Biochemist: The target is an excisionase family DNA binding protein from Hydromonas duriensis, possibly just one domain of it. Its sequence: MKTKNMEKTNFTKNQFISTGGVAKRLGLSSVTVQKMVDEGVLAAFKTMGGHRRVLLESVENFERDIARQLSGGGDVKERDVP

Our starting antibody Fv: VH: QVQLKQSDAELVKPGASVKISCKASGYEDLVFAAHWVKQKPEQGLDWIGYIFDDPGMYKYNEKFKDKVTLTADKSSSTASMHLNSLTSEDSAVYFCKRFSEDDMYWGQGTTLTVSS VL: DILMTQSHKFMSTSVGDRVSITCKASQDIVFFIAWYQQKPGRSPKVLIYSASRRLTGVPDRFTGSGSGTDFTLTISNVQSEDLTDYFCQQYYRLPRTFGVGTKLELK

Predicted complex (target, then binder):
Amino acid sequence: MKTKNMEKTNFTKNQFISTGGVAKRLGLSSVTVQKMVDEGVLAAFKTMGGHRRVLLESVENFERDIARQLSGGGDVKERDVP
Amino acid sequence: QVQLKQSDAELVKPGASVKISCKASGYEDLVFAAHWVKQKPEQGLDWIGYIFDDPGMYKYNEKFKDKVTLTADKSSSTASMHLNSLTSEDSAVYFCKRFSEDDMYWGQGTTLTVSS
Amino acid sequence: DILMTQSHKFMSTSVGDRVSITCKASQDIVFFIAWYQQKPGRSPKVLIYSASRRLTGVPDRFTGSGSGTDFTLTISNVQSEDLTDYFCQQYYRLPRTFGVGTKLELK
């Protein structure tokens, strides 16, 4: 479904990437990326042709989150002595 | 088709711990995942976090990270939420939810009552 | 965190009327918003996602509109079963956040 000018405006203001592009970028399987989109971990929409387009900012946010988890949660409190 | 069955209501004392489970059926997903949501009476909903069993991804809402531990077991199609150090503020209905094929599925909810 | 504001906690209407429930996001969420219906004692049910897309099986009297920060759920030809609670929820960014809800009740 198309809503006129508003959806057009949002496309031109925001960058989108395919699920295949996300899989390559994150080093994850396409099955995992598709599930991430379906579960809303990544913000995405389907085109009229059924192809998913993932908001690039959402991928960047995920990258920051996963970097924190890999570094031990990024919680300075766990490393501080009381 | 797709069904999420949550464990029964719990009545517990302050200081205790509880496990709320969510079993999925009718799914053909290769990756197991679940989100958890808290609803207190006449209040809004709070997103607690998500967990994927493969590749073991998770994210907690910061306001729950010291209260909640999420686990997932693909072999039994069950996600679980462990709540520790319960207080009356933890009394709520807890929902699991999963998105599949352009639809969002919710469990029936599990009512937790923390009472002295 | 992105705050989702529903300005009216209660709205009165009559069967057959048209009613619009509004939701405002504290920042631009593009169109990554969902609308839920919840009946007493039941789990939430998704009506609309991506601001304007109805889920299969949702009556066409439910329409969603808006983008950016201002969103509307419109119910035309209100039915008695529609007199219940409605929430908006953003899925642009984690943590997911919900509006506090709008209860639609009989005038």
């Amino acid at each position: 479904m198309k809503t006129k000018n508003m959806e057009k405006t949002n496309f031109t203001k925001n960058q989108f990437i395919s699920t295949g592009g996300v899989a390559k970028r994150l080093g994850l399987s396409s099955v995992t990326v598709q599930k991430m989109v379906d579960e809303g971990v990544l913000a995405a929409f389907k085109t009229m042709g059924g192809h998913r387009r993932v908001l690039l900012e959402s991928v960047e946010n995920f990258e920051r989150d996963i970097a924190r988890q890999l570094s031990g949660g990024g919680d300075v409190k766990e490393r501080d002595v009381p | 088709q797709v069904q999420l069955k949550q464990s029964d209501a719990e009545l517990v004392k302050p200081g205790a711990s509880v496990k709320i489970s969510c079993k999925a059926s009718g799914y053909e997903d290769l990756v197991f995942a679940a989100h958890w949501v808290k609803q207190k009476p006449e209040q809004g909903l709070d997103w607690i976090g998500y967990i994927f069993d493969d590749p073991g991804m998770y994210k907690y809402n910061e306001k729950f990270k010291d209260k909640v531990t999420l686990t997932a077991d693909k072999s039994s199609s069950t996600a679980s939420m462990h709540l520790n150090s319960l207080t009356s503020e933890d009394s709520a209905v807890y929902f699991c939810k999963r998105f599949s094929e352009d639809d969002m599925y919710w469990g029936q909810g599990t009512t937790l009552t923390v009472s002295s | 965190d992105i705050l989702m504001t529903q300005s009216h906690k209660f709205m009165s209407t009559s069967v057959g009327d048209r009613v619009s429930i509004t939701c405002k996001a504290s920042q631009d969420i593009v169109f990554f918003i969902a609308w839920y219906q919840q009946k007493p004692g039941r789990s939430p049910k998704v009506l609309i996602y991506s601001a304007s897309r109805r889920l299969t099986g949702v009556p066409d009297r439910f329409t969603g509109s808006g983008s950016g920060t201002d969103f509307t759920l419109t119910i035309s030809n209100v039915q008695s079963e529609d007199l219940t609670d409605y929430f908006c929820q953003q899925y642009y960014r984690l943590p997911r956040t919900f509006g506090v809800g709008t209860k639609l009740e009989l005038k």

Where is the site?

Structural biologist: VH meets the helices carrying K35, E39 and F62, while VL covers the strand from A43 to F45 and nearby L55 and E57. Numbering is sequential along each chain, and residues without a VH or VL label are the target's. All structures and effects here are computed, and none has been confirmed by experiment.

Biochemist: What does VH L30W/D54Q with VL R93H do?

Structural biologist: VH L30 rests on V31, VH D54 grazes T32, and VL R93 forms a salt bridge with E57. Predicted binding is essentially unchanged. The pose shifts, the tryptophan finds no steady partner and the histidine only brushes E57 and N61, so that bridge seems dispensable.

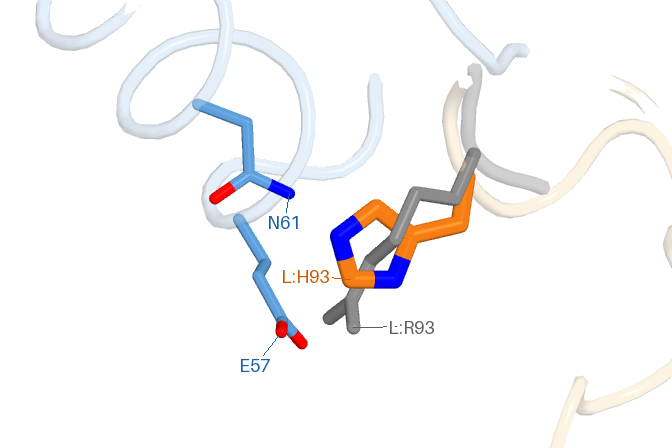
VL R93H near E57 and N61, with the old side chain gray, the new one orange and target residues blue. The close-ups each come from a single predicted structure, whose polar contacts are dashed; the discussion ignores those that don't recur across predictions.

Biochemist: And VH F52M/P55Y/M57L?

Structural biologist: VH F52 lies against K35, M36, E39 and V41, VH P55 skims L28 and T32, and VH M57 contacts M36 and F62. Predicted affinity is about the same. The tyrosine hydrogen-bonds to T32, perhaps offsetting contacts lost at the other two positions.

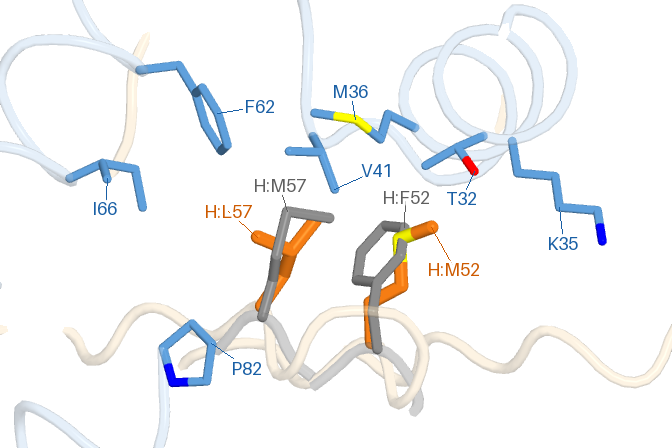
VH F52M/M57L beside K35, M36, V41 and F62.

Biochemist: What about VH A34V/F52L/D102N with VL V30Y?

Structural biologist: Besides VH F52, these replace VH D102, paired with K46, VL V30, grazing N14, and VH A34, which has no steady partner. The mutant is predicted to bind worse. No reliable pose emerges, so the cause is unclear.

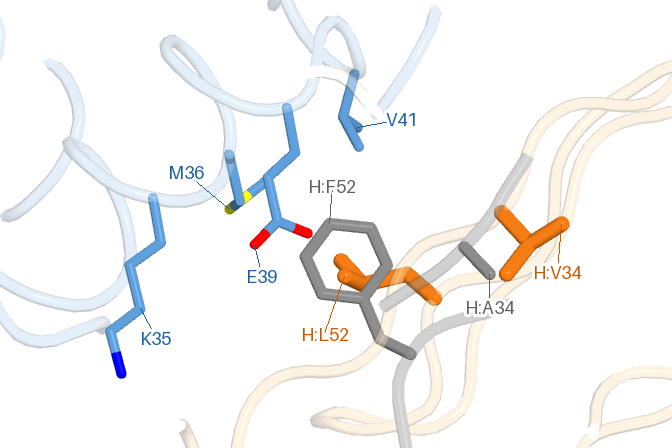
VH A34V/F52L with K35, M36, E39 and V41.

Biochemist: How does VH V31D/P55L with VL Y92A fare?

Structural biologist: VH V31 contacts V31 and K35, VH P55 skims T32, and VL Y92 leans on L55 and hydrogen-bonds to E57. Predicted binding is greatly improved, making this the current lead. The new aspartate has no steady partner, but the leucine packs on T32. In a shifted pose, VH D54 pairs with K35 and the VH A33 backbone bonds to E39. Removing the bulky tyrosine may allow this reseating, though no mutation is isolated.

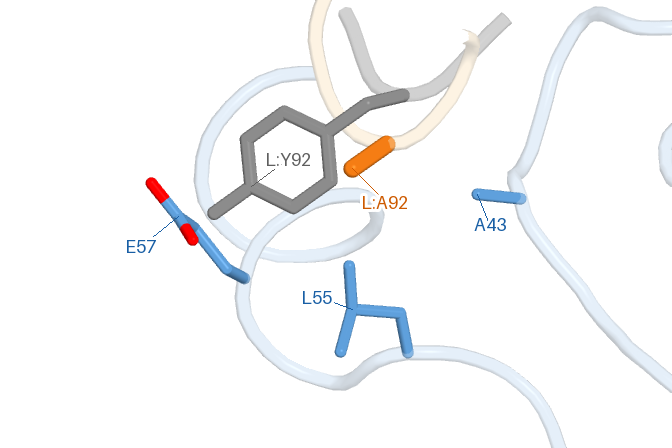
VL Y92A near A43, L55 and E57.

Biochemist: From there, VH F32H/M57L with VL R93S?

Structural biologist: VH F32 touches E39, VH M57 covers M36 and F62, and VL R93 pairs with E57. Predicted binding is much weaker. The complex is too uncertain to say which change matters.

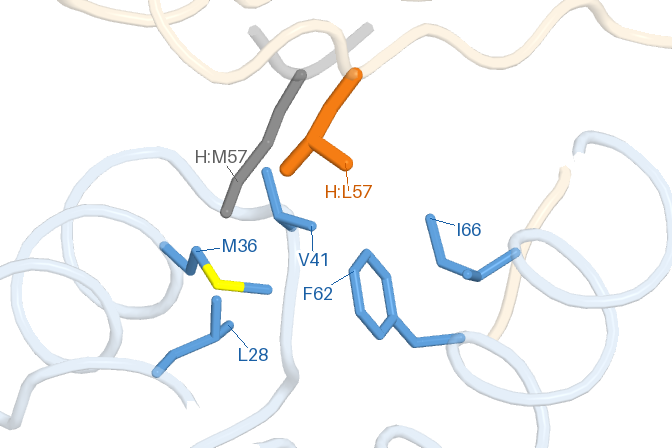
VH M57L among L28, M36, V41, F62 and I66.

Biochemist: What happens with VH M57R/K59T and VL R53E?

Structural biologist: Alongside VH M57, they replace VH K59, which pairs with D65 close to R68, and VL R53, bonded to the K46 backbone. Predicted affinity is far lower, with no dependable pose. A charge against greasy M36 and F62 is one plausible cost.

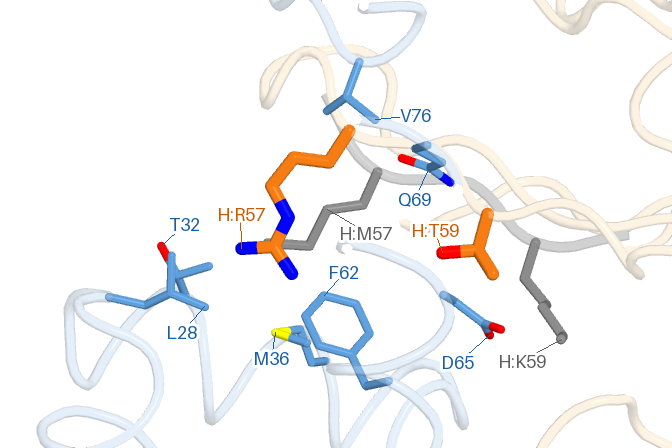
VH M57R/K59T around M36, F62 and D65.

Biochemist: And VH D53S/M57L with VL R93L?

Structural biologist: VH D53 has no steady contact, VH M57 sits on M36 and F62, and VL R93 bridges to E57. This is predicted to bind better and becomes the current lead. VH L57 keeps both hydrophobic partners, while VL L93 lies along E57, S58 and N61. VL Q27 now hydrogen-bonds to E57, and the VL L94 backbone to N61. Close packing may suit this helix better than the salt bridge, though the credit is shared.

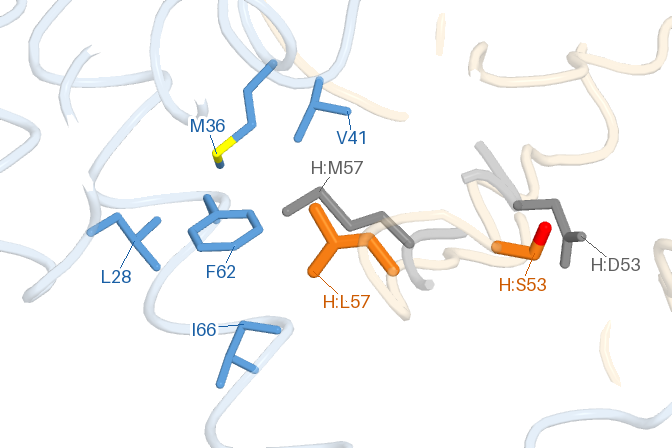
VH D53S/M57L near M36, V41 and F62.

Biochemist: What of VH D54I with VL Q27S/F32Y/L93G?

Structural biologist: VH D54 pairs with K35, VL Q27 and VL L93 meet E57, and VL F32 nestles among F16, A43, A44 and L55. The combination is predicted to diminish binding sharply. It cannot be placed reliably; perhaps too many supports go at once.

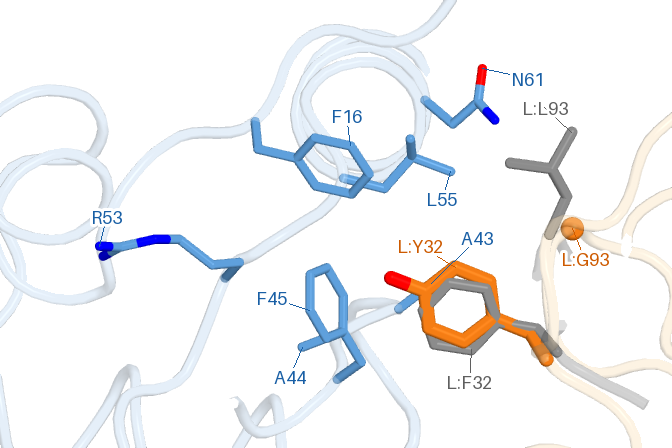
VL F32Y/L93G with F16, A43, L55 and N61.

Biochemist: How about VH Y58W with VL F31L/Y91L?

Structural biologist: VH Y58 holds Q69 through packing and a backbone hydrogen bond, VL F31 rests on F45, and VL Y91 brushes A43. Predicted binding hardly moves. The replacements keep those contacts, suggesting some freedom in side-chain size, and VH E101 gains salt bridges with K46 and R52.

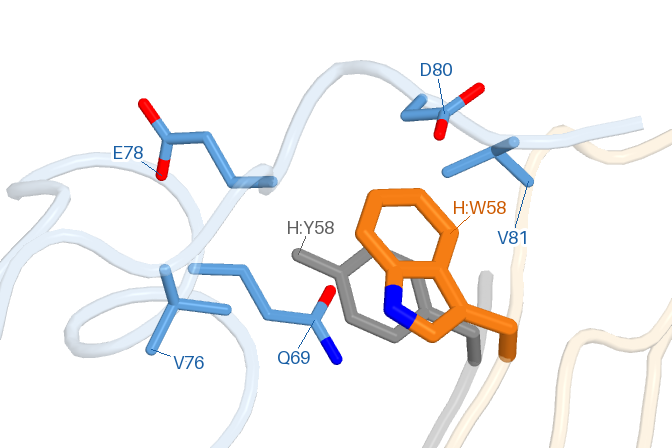
VH Y58W beside Q69.

Biochemist: And VH S100E with VL F32Y/L94V?

Structural biologist: VH S100 grazes D38, VL F32 fills its hydrophobic patch, and the VL L94 backbone bonds to N61. Predicted binding is strongly reduced, and the pose is unresolved. Glutamate near acidic D38, or a hydroxyl in that patch, could be responsible.

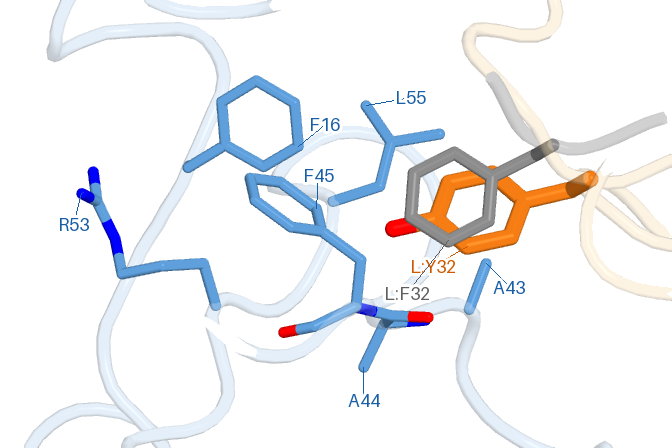
VL F32Y among F16, A43, A44 and L55.

Biochemist: What does VH K59E with VL Q27R/F31M give?

Structural biologist: The original residues engage D65, E57 and F45, respectively. Predicted affinity stays level. The glutamate faces a like charge in D65, but the arginine pairs with E57, possibly compensating. Methionine still covers F45.

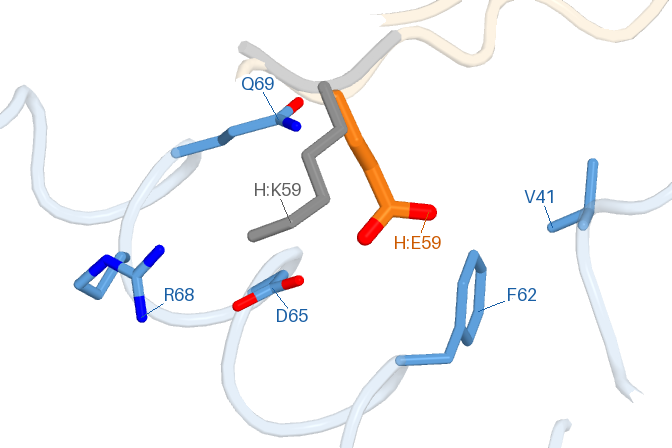
VH K59E near D65 and R68.

Biochemist: Then VH F52Y/Y58F with VL L93T/L94P?

Structural biologist: VH F52 contacts K35 and E39, VH Y58 holds Q69, VL L93 lines the E57 helix, and VL L94 bonds to N61. The mutant is predicted to bind far worse. The pose shifts, and Q69 stays held, but VH Y52 leaves K35. Proline has no backbone NH to donate, and the N61 bond goes, as do the packing at VL 93 and the VL Q27 bond. These VL losses are a likely cause.

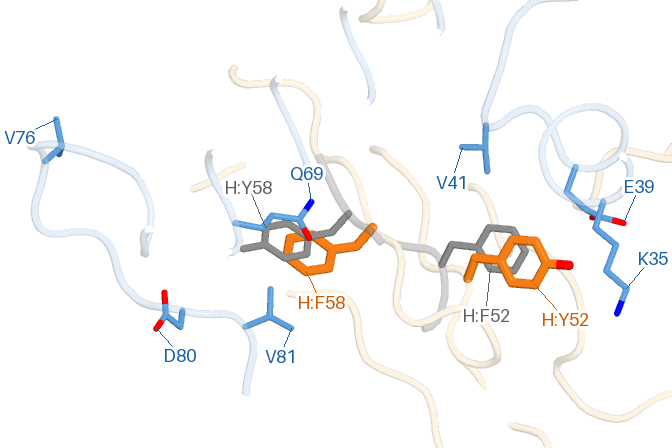
VH F52Y/Y58F with K35, E39 and Q69.

Biochemist: What about VH F32Y/H35M with VL A92G?

Structural biologist: VH H35 hydrogen-bonds to the E39 backbone, while VH F32 only skims E39 and VL A92 skims A43, L55 and S58. Predicted binding is far weaker, without a trustworthy pose. Methionine cannot reproduce the histidine's bond, which may matter.

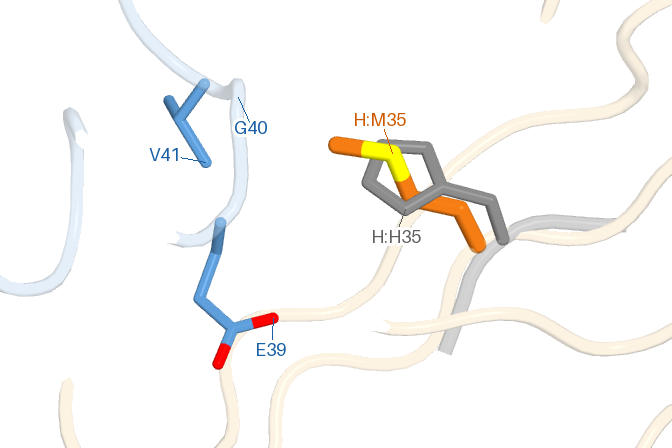
VH H35M next to E39, G40 and V41.

Biochemist: And VH K59Y with VL F32Y/L94F?

Structural biologist: VH K59 pairs with D65, VL F32 occupies the F16 patch, and VL L94 bonds to N61. Predicted affinity is much lower. VL Y32 keeps its neighbors and adds F45, and VL F94 reaches V41, but the D65 bridge and the VL Q27 bond to E57 disappear. Every mutant carrying VL F32Y has fared badly, so burying its hydroxyl may be costly, although it is never tested alone.

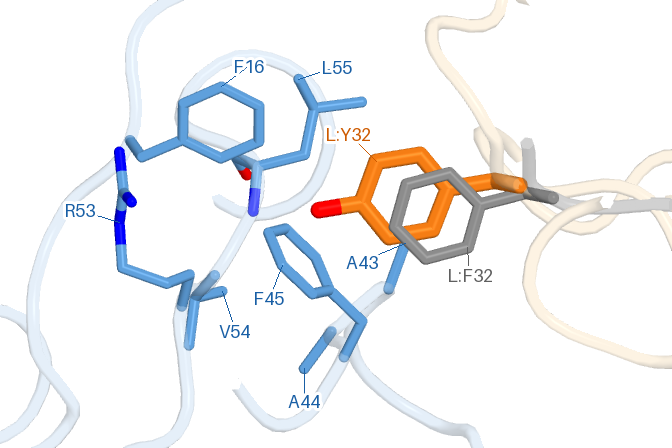
VL F32Y against F16, A43, A44, F45 and L55.

Biochemist: How does VH D54N/L57Y/Y58H/R98E do?

Structural biologist: In order, the old residues pair with K35, cover M36 and F62, hold Q69, and pair with E39. This set is predicted to diminish binding greatly. The tyrosine reaches L28 and I66 and the histidine adds a bond to Q69, yet both salt bridges go. VH E98 now faces E39, and that repulsion probably contributes.

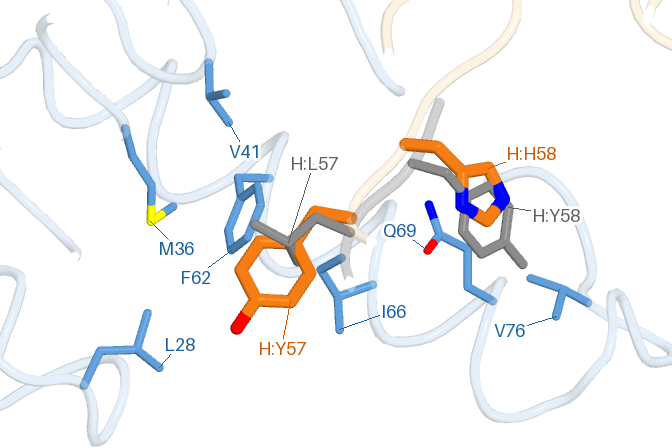
VH L57Y/Y58H near M36, F62, I66 and Q69.

Biochemist: What about VH L30Y/F32H/Y58F with VL V30Y?

Structural biologist: VH L30 has no steady partner, VH F32 skims E39, VH Y58 holds Q69, and VL V30 touches F16. Predicted binding is stronger, so this becomes the current lead. In a shifted pose, VH H32 hydrogen-bonds to E39, and VL Y30 spreads across F11, Q15, F16 and L55. VH F58 keeps Q69, and VH Y30 stays free. The new bond and wider aromatic packing plausibly help, but both mutations also appear in poorer mutants, so context seems to matter.

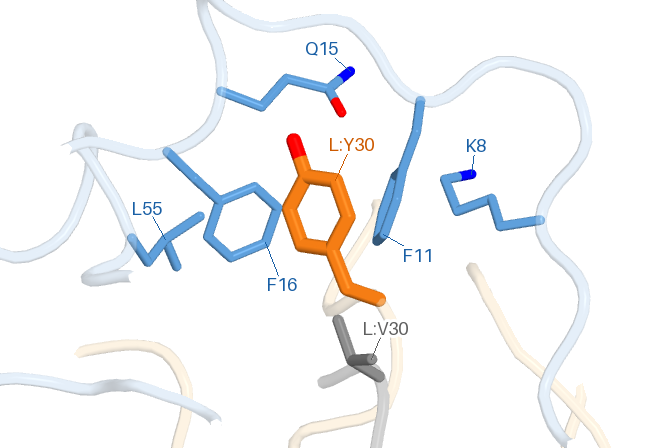
VL V30Y with F11, Q15, F16 and L55.

Biochemist: And VH L57R/F58Q with VL Y91V?

Structural biologist: VH L57 covers M36 and F62, VH F58 lies on Q69, and VL Y91 brushes A43. Predicted binding is markedly reduced. The pose shifts, arginine trades M36 for I66, glutamine keeps only the backbone bond, and VH A33 loses its bond to E39. Again, a charge may suit this hydrophobic surface poorly.

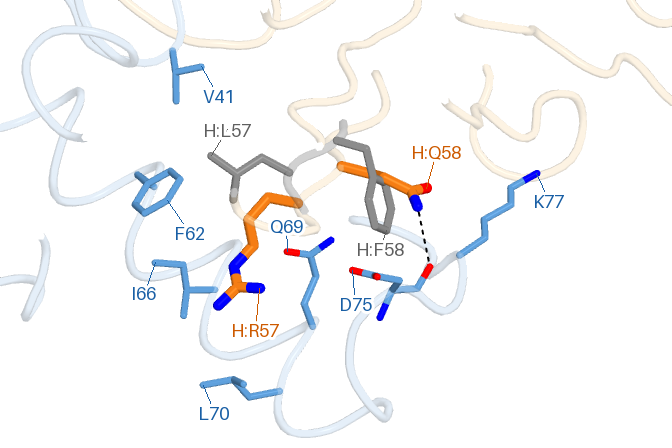
VH L57R/F58Q beside F62, I66 and Q69.

Biochemist: What does VH F52Y with VL F31D/S52N do?

Structural biologist: VH F52 contacts K35 and E39, VL F31 touches M6, F11 and F45, and VL S52 grazes M6. Predicted binding is practically unchanged. The pose shifts and the tyrosine keeps both partners. The aspartate gives up hydrophobic packing for a salt bridge with K8, apparently an even trade.

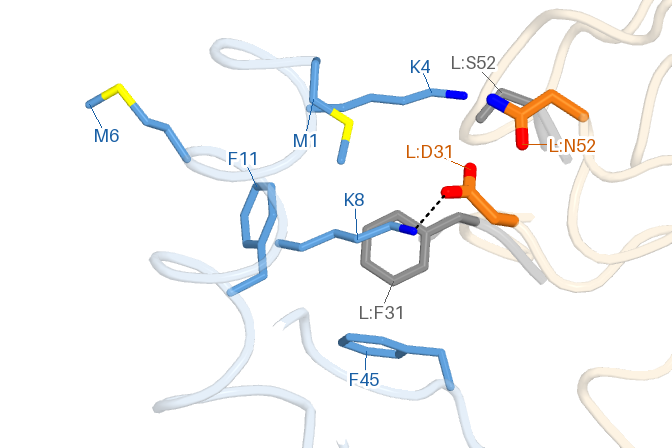
VL F31D/S52N near K4, M6, K8, F11 and F45.

Biochemist: Which design is best overall?

Structural biologist: The one carrying VH L30Y/V31D/F32H/D53S/P55L/M57L/Y58F and VL V30Y/Y92A/R93L. It has a confidently modelled interface, where VH D31 now pairs with K35, and is predicted to bind far better than the start. Its sequence: VH: QVQLKQSDAELVKPGASVKISCKASGYEDYDHAAHWVKQKPEQGLDWIGYIFSDLGLFKYNEKFKDKVTLTADKSSSTASMHLNSLTSEDSAVYFCKRFSEDDMYWGQGTTLTVSS VL: DILMTQSHKFMSTSVGDRVSITCKASQDIYFFIAWYQQKPGRSPKVLIYSASRRLTGVPDRFTGSGSGTDFTLTISNVQSEDLTDYFCQQYALLPRTFGVGTKLELK

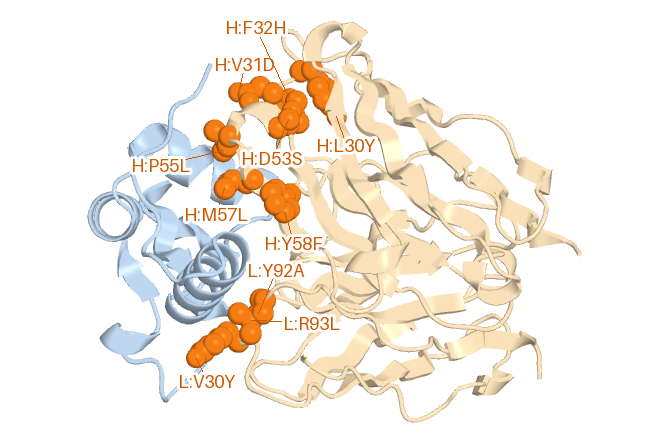
The final complex, with the target pale blue, the binder pale orange and side chains differing from the start as orange spheres.

Biochemist: So what does this target want?

Structural biologist: The predictions favor polar partners around E39 and G40: histidines at VH 32 and 35, and arginines at VH 98 and VL 96, with an acid nearby for K35. They favor hydrophobic packing from VH L55 on T32 and VH L57 on M36 and F62, and aromatics at VH 52, 58 and 99. In VL, they favor Y30 and F32 over the target's F16 and L55, a small residue at 92, leucine at 93, and an intact backbone bond from 94 to N61. VL 31 is permissive. They disfavor arginine at VH 57, glutamate at VH 98, tyrosine at VL 32 and proline at VL 94, though all of these judgments rest on combined mutations.